# Reshaping a minibinder against a bacterial HTH arsR-type domain-containing protein

Target, a bacterial HTH arsR-type domain-containing protein: MKNPARAAALFHALADQTRLDILDELRGGECCVCELTDHLQAGQSRLSFHLKVLKDAGVIVDRRDGRWMYYSLNTDVIEELSGLVESFRLQKRSRRAASCG

Starting minibinder: GPSEKDYFTKEELEKEMKDYLEAVEEYAGKEGKDIVKKLFDKLLEKAKDGKLPKKEALEIVREFVEENKDKVGEELADFLEFMKEHAEKAAQ

Co-folded model of the target and the binder:
């Protein structure tokens, strides 16, 4: 793993049911906070905090359009997360684990 | 966006407290919940006549965050800064 601190930060941002629900909603396209509060039946202040956590980690991006803030998935970071998980796959050619006491 | 009134009702503060306590407990655990509860206890005491001016609420939040942010872990400090920023937007 090339950058374990960054990997830990990314996984920490995902380690919450509400944040996973937000990401699932954003799979259908960008949403404003109003749409997310309606779809998730969540308080706006609580939801805004979770959006900040995801944005600070880079998992989502925002876009201002007049008075509205829209959020969408950061596809580059989603690909990075996919690669991190894939990097834990067992290697077919490993015949022997290192001896560990 | 900006609100047409310049105060929070006690009922609004209680709704915000529920939202914030749920979020902070999920993010920073029981210690975070206990600390944020102390902030809302101060706000609700100042709103005992049913209303709290938004500017007064903001000053209470600012002072509380400054007193506590260096005494807590990074996650809770970040949450407190978020609360201050949110209160600043509400008071505009």
């Amino acid at each position: 793993m090339k950058n374990p601190a960054r990997a830990a930060a990314l996984f920490h941002a995902l380690a919450d049911q509400t944040r996973l629900d937000i990401l699932d909603e954003l799979r259908g396209g960008e949403c404003c906070v109003c749409e997310l509060t309606d779809h998730l039946q969540a308080g706006q202040s609580r939801l805004s905090f979770h959006l900040k956590v995801l944005k600070d980690a880079g998992v989502i991006v925002d876009r201002r359009d007049g008075r509205w803030m829209y959020y969408s998935l950061n596809t580059d970071v989603i690909e990075e997360l996919s690669g991190l998980v894939e990097s834990f796959r067992l290697q077919k050619r490993s015949r022997r684990a290192a001896s560990c006491g | 966006g900006p609100s047409e009134k310049d105060y929070f009702t006690k009922e609004e503060l209680e709704k915000e407290m529920k939202d914030y306590l749920e979020a902070v407990e999920e993010y920073a655990g029981k210690e975070g919940k206990d600390i944020v509860k102390k902030l809302f206890d101060k706000l609700l005491e100042k709103a005992k006549d049913g209303k709290l001016p938004k500017k007064e609420a903001l000053e209470i939040v600012r002072e509380f965050v400054e007193e506590n942010k260096d005494k807590v872990g990074e996650e809770l400090a970040d949450f407190l800064e978020f609360m201050k920023e949110h209160a600043e937007k509400a008071a505009q």

All structures and binding effects here are computed, not measured.

## E26Y/Y27D/F79V

Predicted affinity for the E26Y/Y27D/F79V variant goes down relative to the starting design, which remains the running best. The binder's E26 normally forms a salt bridge with target R46 and a hydrogen bond to H50, while its Y27 and F79 rest against target F49. Removing that charge and both rings probably costs too much, though the variant docks too uncertainly to tell.

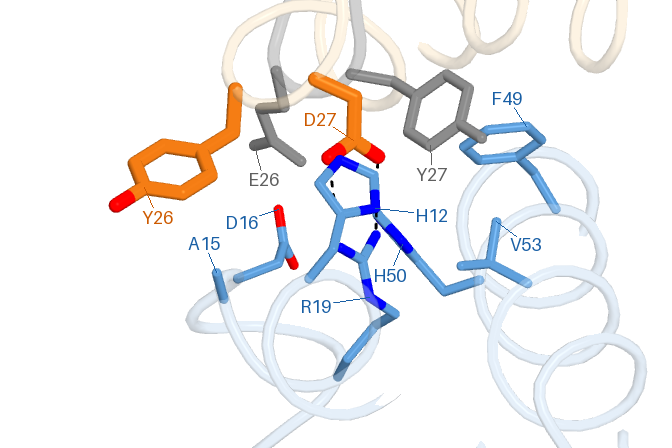
Y27D and E26Y near target D16, F49, H50 and V53, with old side chains gray, new ones orange and target residues blue. Dashes in these pictures mark polar contacts in a single prediction; the text goes by what most predictions agree on, which may be fewer bonds.

## D19R/Y27L/E75F

The binding outlook for D19R/Y27L/E75F is likely negative, and no reliable placement emerges. Originally, binder D19 lies against target G43, Y27 covers F49 and V53, and E75 hydrogen-bonds to H12. Phenylalanine cannot make that bond, and arginine may be unwelcome near target R46.

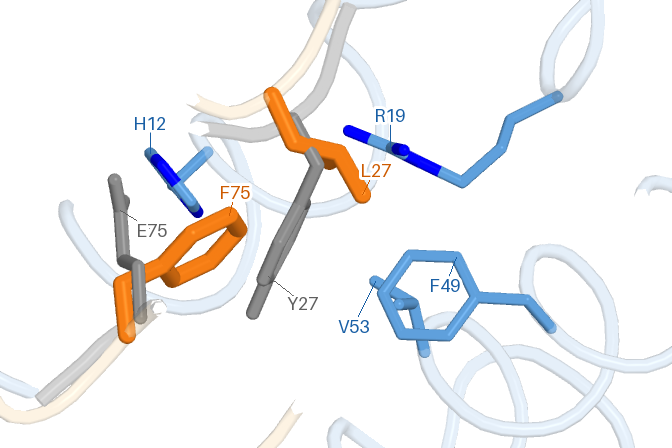
Y27L and E75F overlaid on the earlier pose, near target H12, F49 and V53.

## E22I

The predicted consequence of E22I is stronger binding, making this the running best. On the binder's first helix, glutamate only grazes target R46, whereas isoleucine settles against it. Arginine has a hydrocarbon stem as well as a charged tip, and a branched nonpolar neighbor plausibly helps bury it.

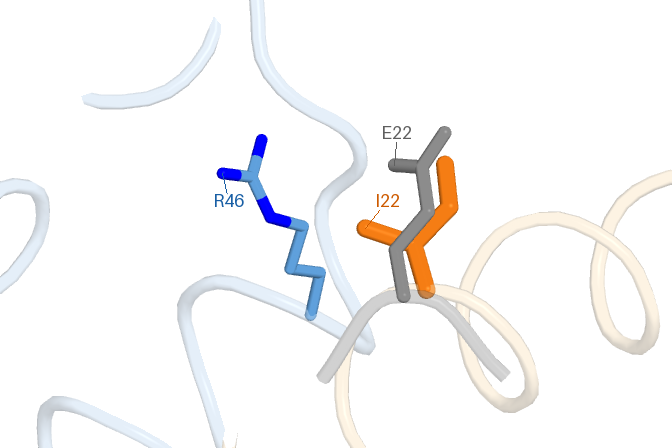
E22I beside target R46.

## D19S/Y20M/E26Q

The complex bearing D19S/Y20M/E26Q is likely looser than with the running best. Binder S19 trades contact with target G43 for a hydrogen bond to the R46 backbone, and M20 still meets S45. Neutral Q26, however, only brushes R46 and H50. I suspect the lost salt bridge and hydrogen bond there, although the swaps cannot be separated.

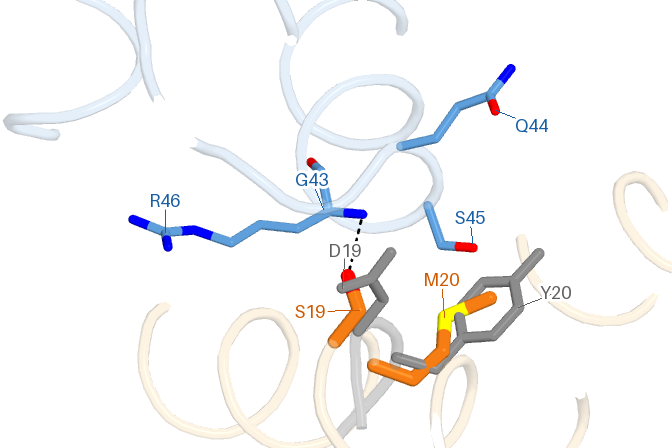
D19S and Y20M near target G43, Q44, S45 and R46.

## A23Q/F82V/H86N

A23Q/F82V/H86N in the binder is expected to lower affinity sharply, and the docking becomes uncertain. Binder A23 sits against target R46, where glutamine may not fit. On the fourth helix, valine is probably too short to replace F82 across target S48, F49 and K52. Binder H86 has only a glancing contact with S45 to lose.

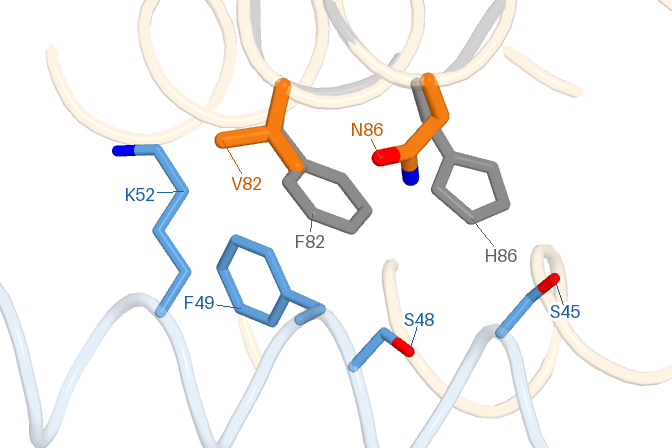
F82V and H86N overlaid on the earlier pose, near target S45, S48, F49 and K52.

## I35Y

Predicted affinity for the I35Y variant stays about the same, so the swap is not kept. Neither side chain at this position on the binder's second helix engages the target steadily. Binder E26 picks up a hydrogen bond to target T18, without evident benefit.

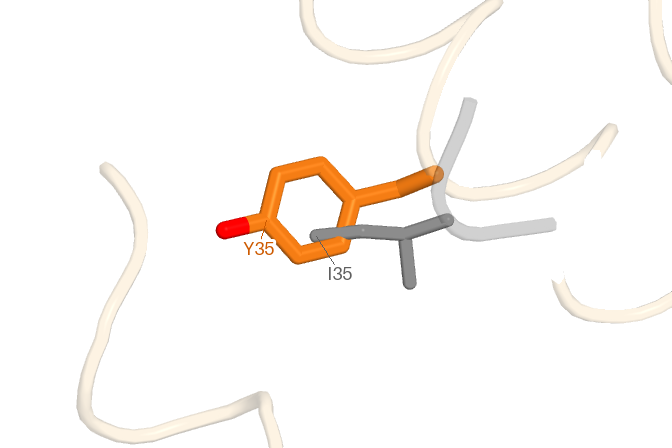
I35Y, with no target residue close enough to draw.

## E16D/E26R/Y27K

For E16D/E26R/Y27K, the predicted binding outlook is strongly negative, with no trustworthy complex to inspect. Shortening binder E16 could break its hydrogen bond to target S45. Arginine replaces the salt-bridge partner of target R46 with a like charge, and lysine removes a ring from target F49.

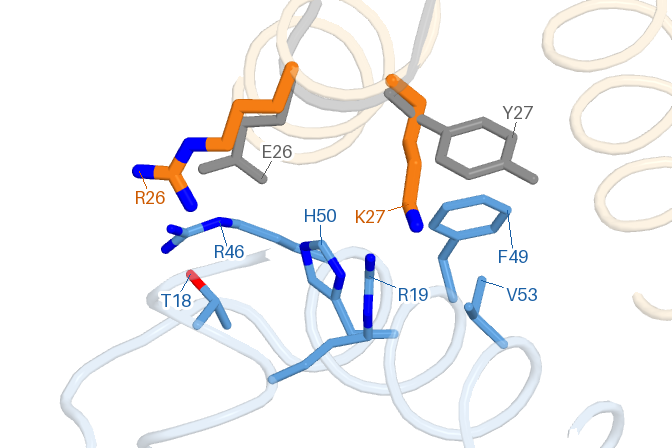
E26R and Y27K overlaid on the earlier pose, near target R46, F49 and H50.

## E16L/Y20T

The expected consequence of E16L/Y20T is much weaker binding, and the binder's position is unresolved. Both original residues meet target S45, E16 through a hydrogen bond and Y20 through close contact. Leucine cannot supply that bond and threonine has less reach, so S45 may lose both partners.

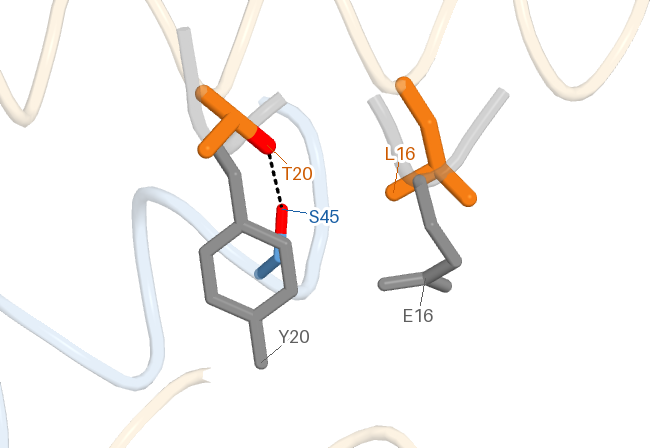
Y20T and E16L beside target S45.

## D19N

The complex bearing D19N is likely far looser than with the running best, and cannot be modelled with confidence. Binder D19 lies against target G43, just before the helix carrying S45 and R46. Asparagine is nearly the same size, so I infer that the carboxylate matters, perhaps because a helix's amino end favors negative charge.

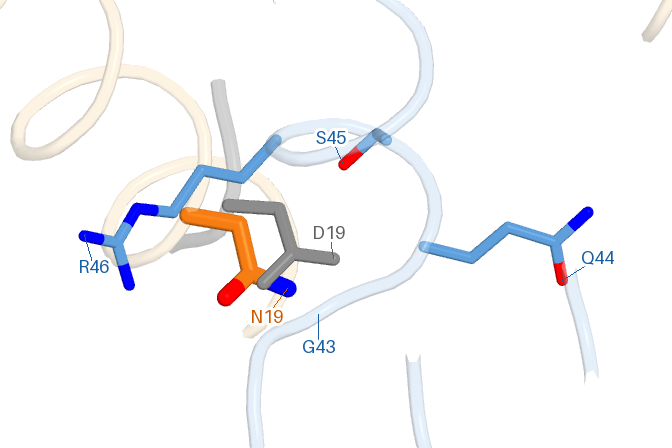
D19N near target G43, Q44, S45 and R46.

## H86L/K89M

H86L/K89M in the binder is expected to reduce affinity greatly, leaving no dependable docking. Yet binder H86 only skims target S45, and K89 has no lasting contact. Both swaps make the end of the fourth helix greasier, but the contacts do not explain the loss.

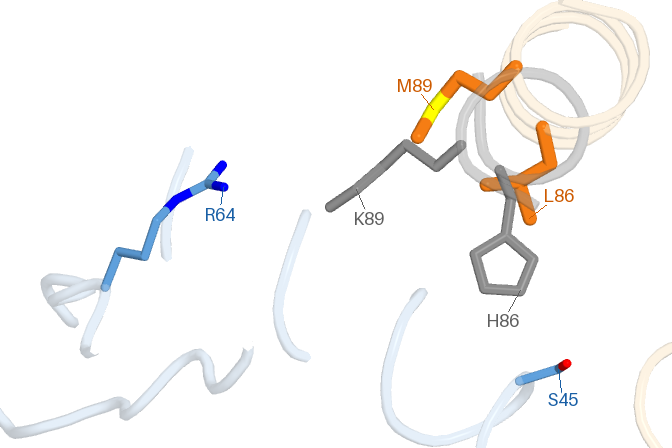
H86L and K89M near target S45 and R64.

## F79M/F82Y/K89Y

Predicted affinity for the F79M/F82Y/K89Y variant goes down, and its orientation is uncertain. Binder F79 and F82 both lean on target F49, while K89 makes no steady contact. Methionine removes one ring and tyrosine adds a hydroxyl to the other, which may disturb the fit, but no swap can be singled out.

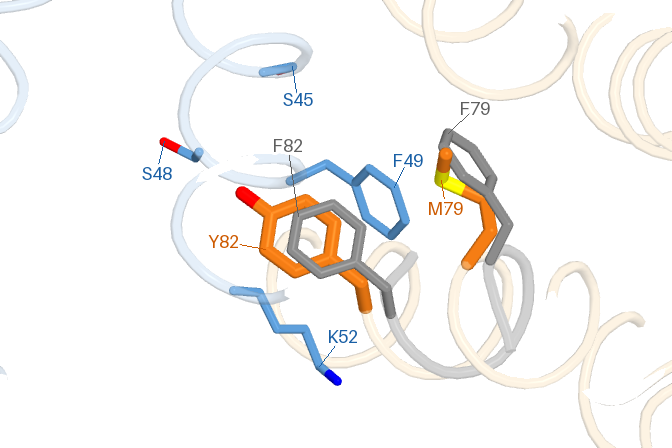
F82Y and F79M near target S45, S48, F49 and K52.

## E16K/F82A

The binding outlook for E16K/F82A is likely very poor, again without a credible placement. Lysine reverses the charge of the binder's hydrogen-bond partner for target S45, and alanine strips away the ring covering S48, F49 and K52. Either could account for the drop.

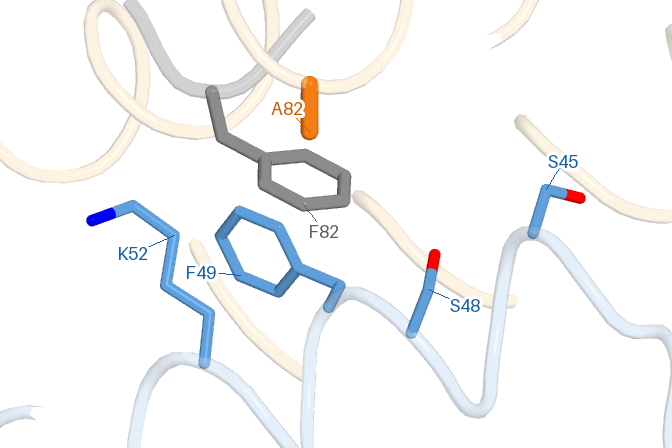
F82A near target S45, S48, F49 and K52.

## D78Y/F79A/F82Y

The predicted consequence of D78Y/F79A/F82Y is much stronger binding, and it becomes the running best. Where binder D78 had no steady partner, Y78 lies against target F49 and V53 and hydrogen-bonds to D56. Binder A79 still touches F49, and Y82 keeps F49 and K52 but leaves S48. On the first helix, binder D19 gains hydrogen bonds to the backbone of target S45 and R46, while Y20 slips off S45.

Tyrosine suits position 78, with a ring for the nonpolar patch and a hydroxyl for the acid beside it, and alanine may make room. Since F82Y also appeared in a variant that fared worse, the combination probably matters.

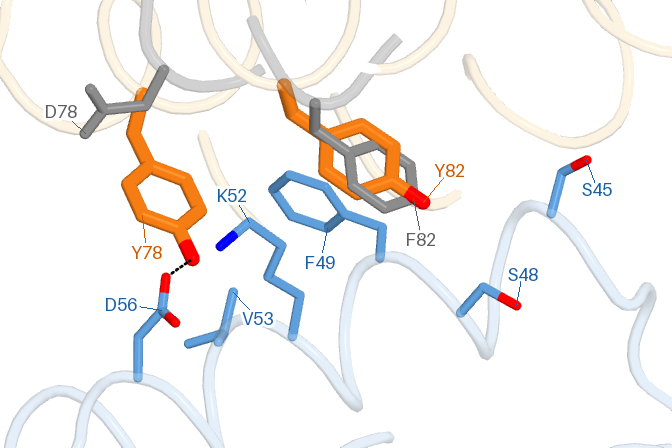
F82Y and D78Y near target F49, K52, V53 and D56.

## E4P/H86Q

The complex bearing E4P/H86Q is likely tighter still, so this is the new running best. Neither position contacts the target steadily, before or after. Binder Y20 returns to target S45 and leaves F49, and D19 loses its bond to the R46 backbone. Proline might stiffen the binder's opening loop, but the contacts offer no clear explanation.

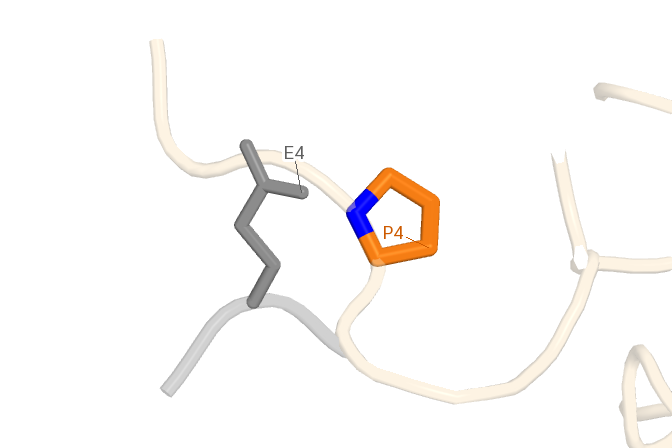
E4P with the old binder laid onto the new pose, and no target residue close enough to draw.

## E16A/E85D

E16A/E85D in the binder is expected to lower affinity substantially. Alanine gives up the hydrogen bond to target S45, and the shorter D85 loses a faint contact with target K52. The hydrogen bond seems the likelier cause, since every variant replacing binder E16 has fared far worse, though always alongside other swaps.

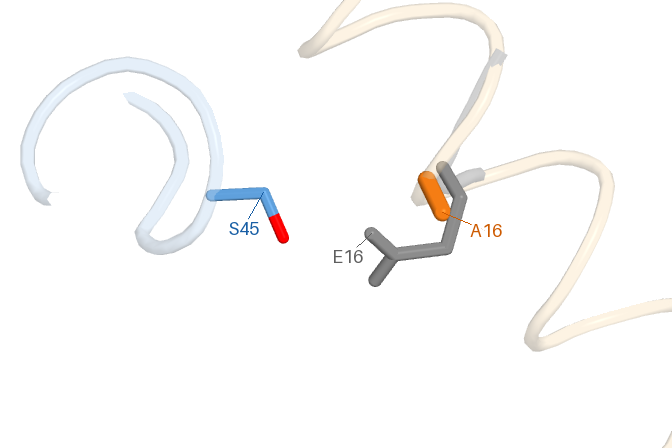
E16A beside target S45.

## D19E/E26D/Y78I

Predicted affinity for the D19E/E26D/Y78I variant falls steeply, and no convincing complex forms. Both acids keep their charge but change length, which could spoil binder D19's bond to the target S45 backbone and E26's reach to T18, R46 and H50. Isoleucine also lacks the hydroxyl that binder Y78 offers target D56.

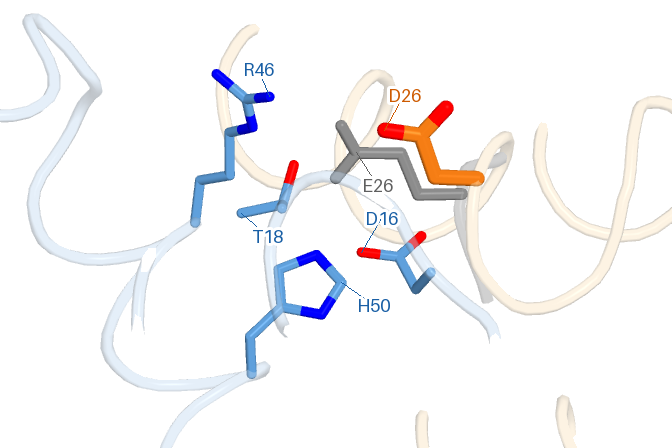
E26D overlaid on the earlier pose, near target D16, T18, R46 and H50.

## D19G/E26S

The predicted binding outlook for D19G/E26S is strongly negative, with the docking left in doubt. Both acids flanking target R46 disappear. Serine would relieve any repulsion from target D16, but that presumably cannot repay the lost salt bridge and the loss of binder D19's hold on target G43, S45 and R46.

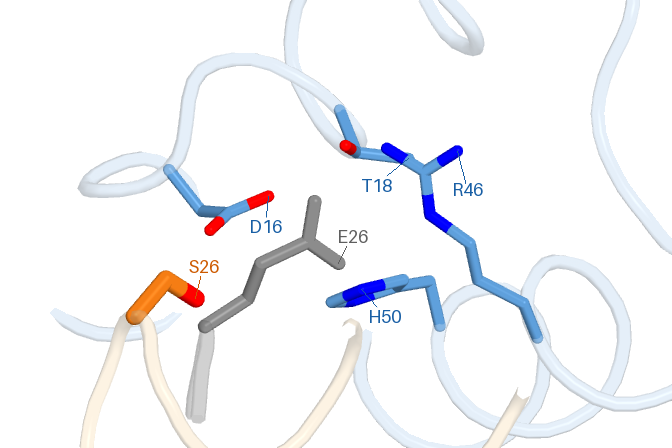
E26S overlaid on the earlier pose, near target D16, T18, R46 and H50.

## What the target wants

The best design overall carries E4P/E22I/D78Y/F79A/F82Y/H86Q. It has a confidently modelled interface and is predicted to bind far better than the start.

Final sequence: GPSPKDYFTKEELEKEMKDYLIAVEEYAGKEGKDIVKKLFDKLLEKAKDGKLPKKEALEIVREFVEENKDKVGEELAYALEYMKEQAEKAAQ

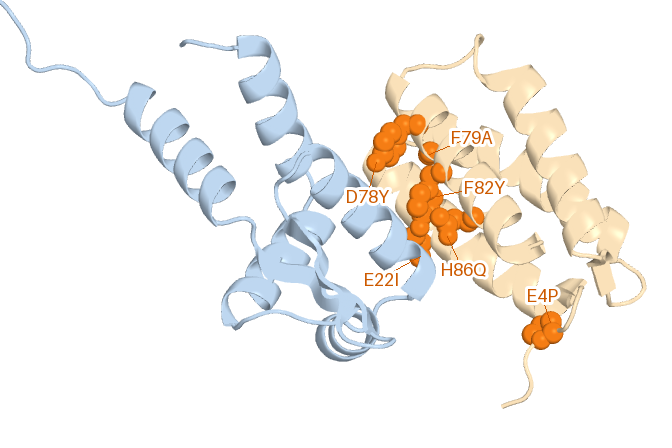
The final complex, with the target pale blue, the binder pale orange and the changed side chains as orange spheres.

On the binder's first helix, the predictions favor well-placed acids: E16 for target S45, D19 for the backbone at that helix's start, and E26 for T18, R46 and H50. They also favor nonpolar I22 and small A23 against target R46, with Y20 beside S45.

Around target F49, they favor aromatic cover from binder Y27, Y78 and Y82, together with a small residue at 79. At the edges, binder Y78 hydrogen-bonds to target D56, and E75 to H12.

The predictions argue against neutralizing, reversing or resizing the first-helix acids at 16, 19 and 26, and against removing the rings at 27, 78 and 82. Most of those warnings come from combined swaps; only at binder D19 does a lone swap show that even a close mimic is poorly tolerated.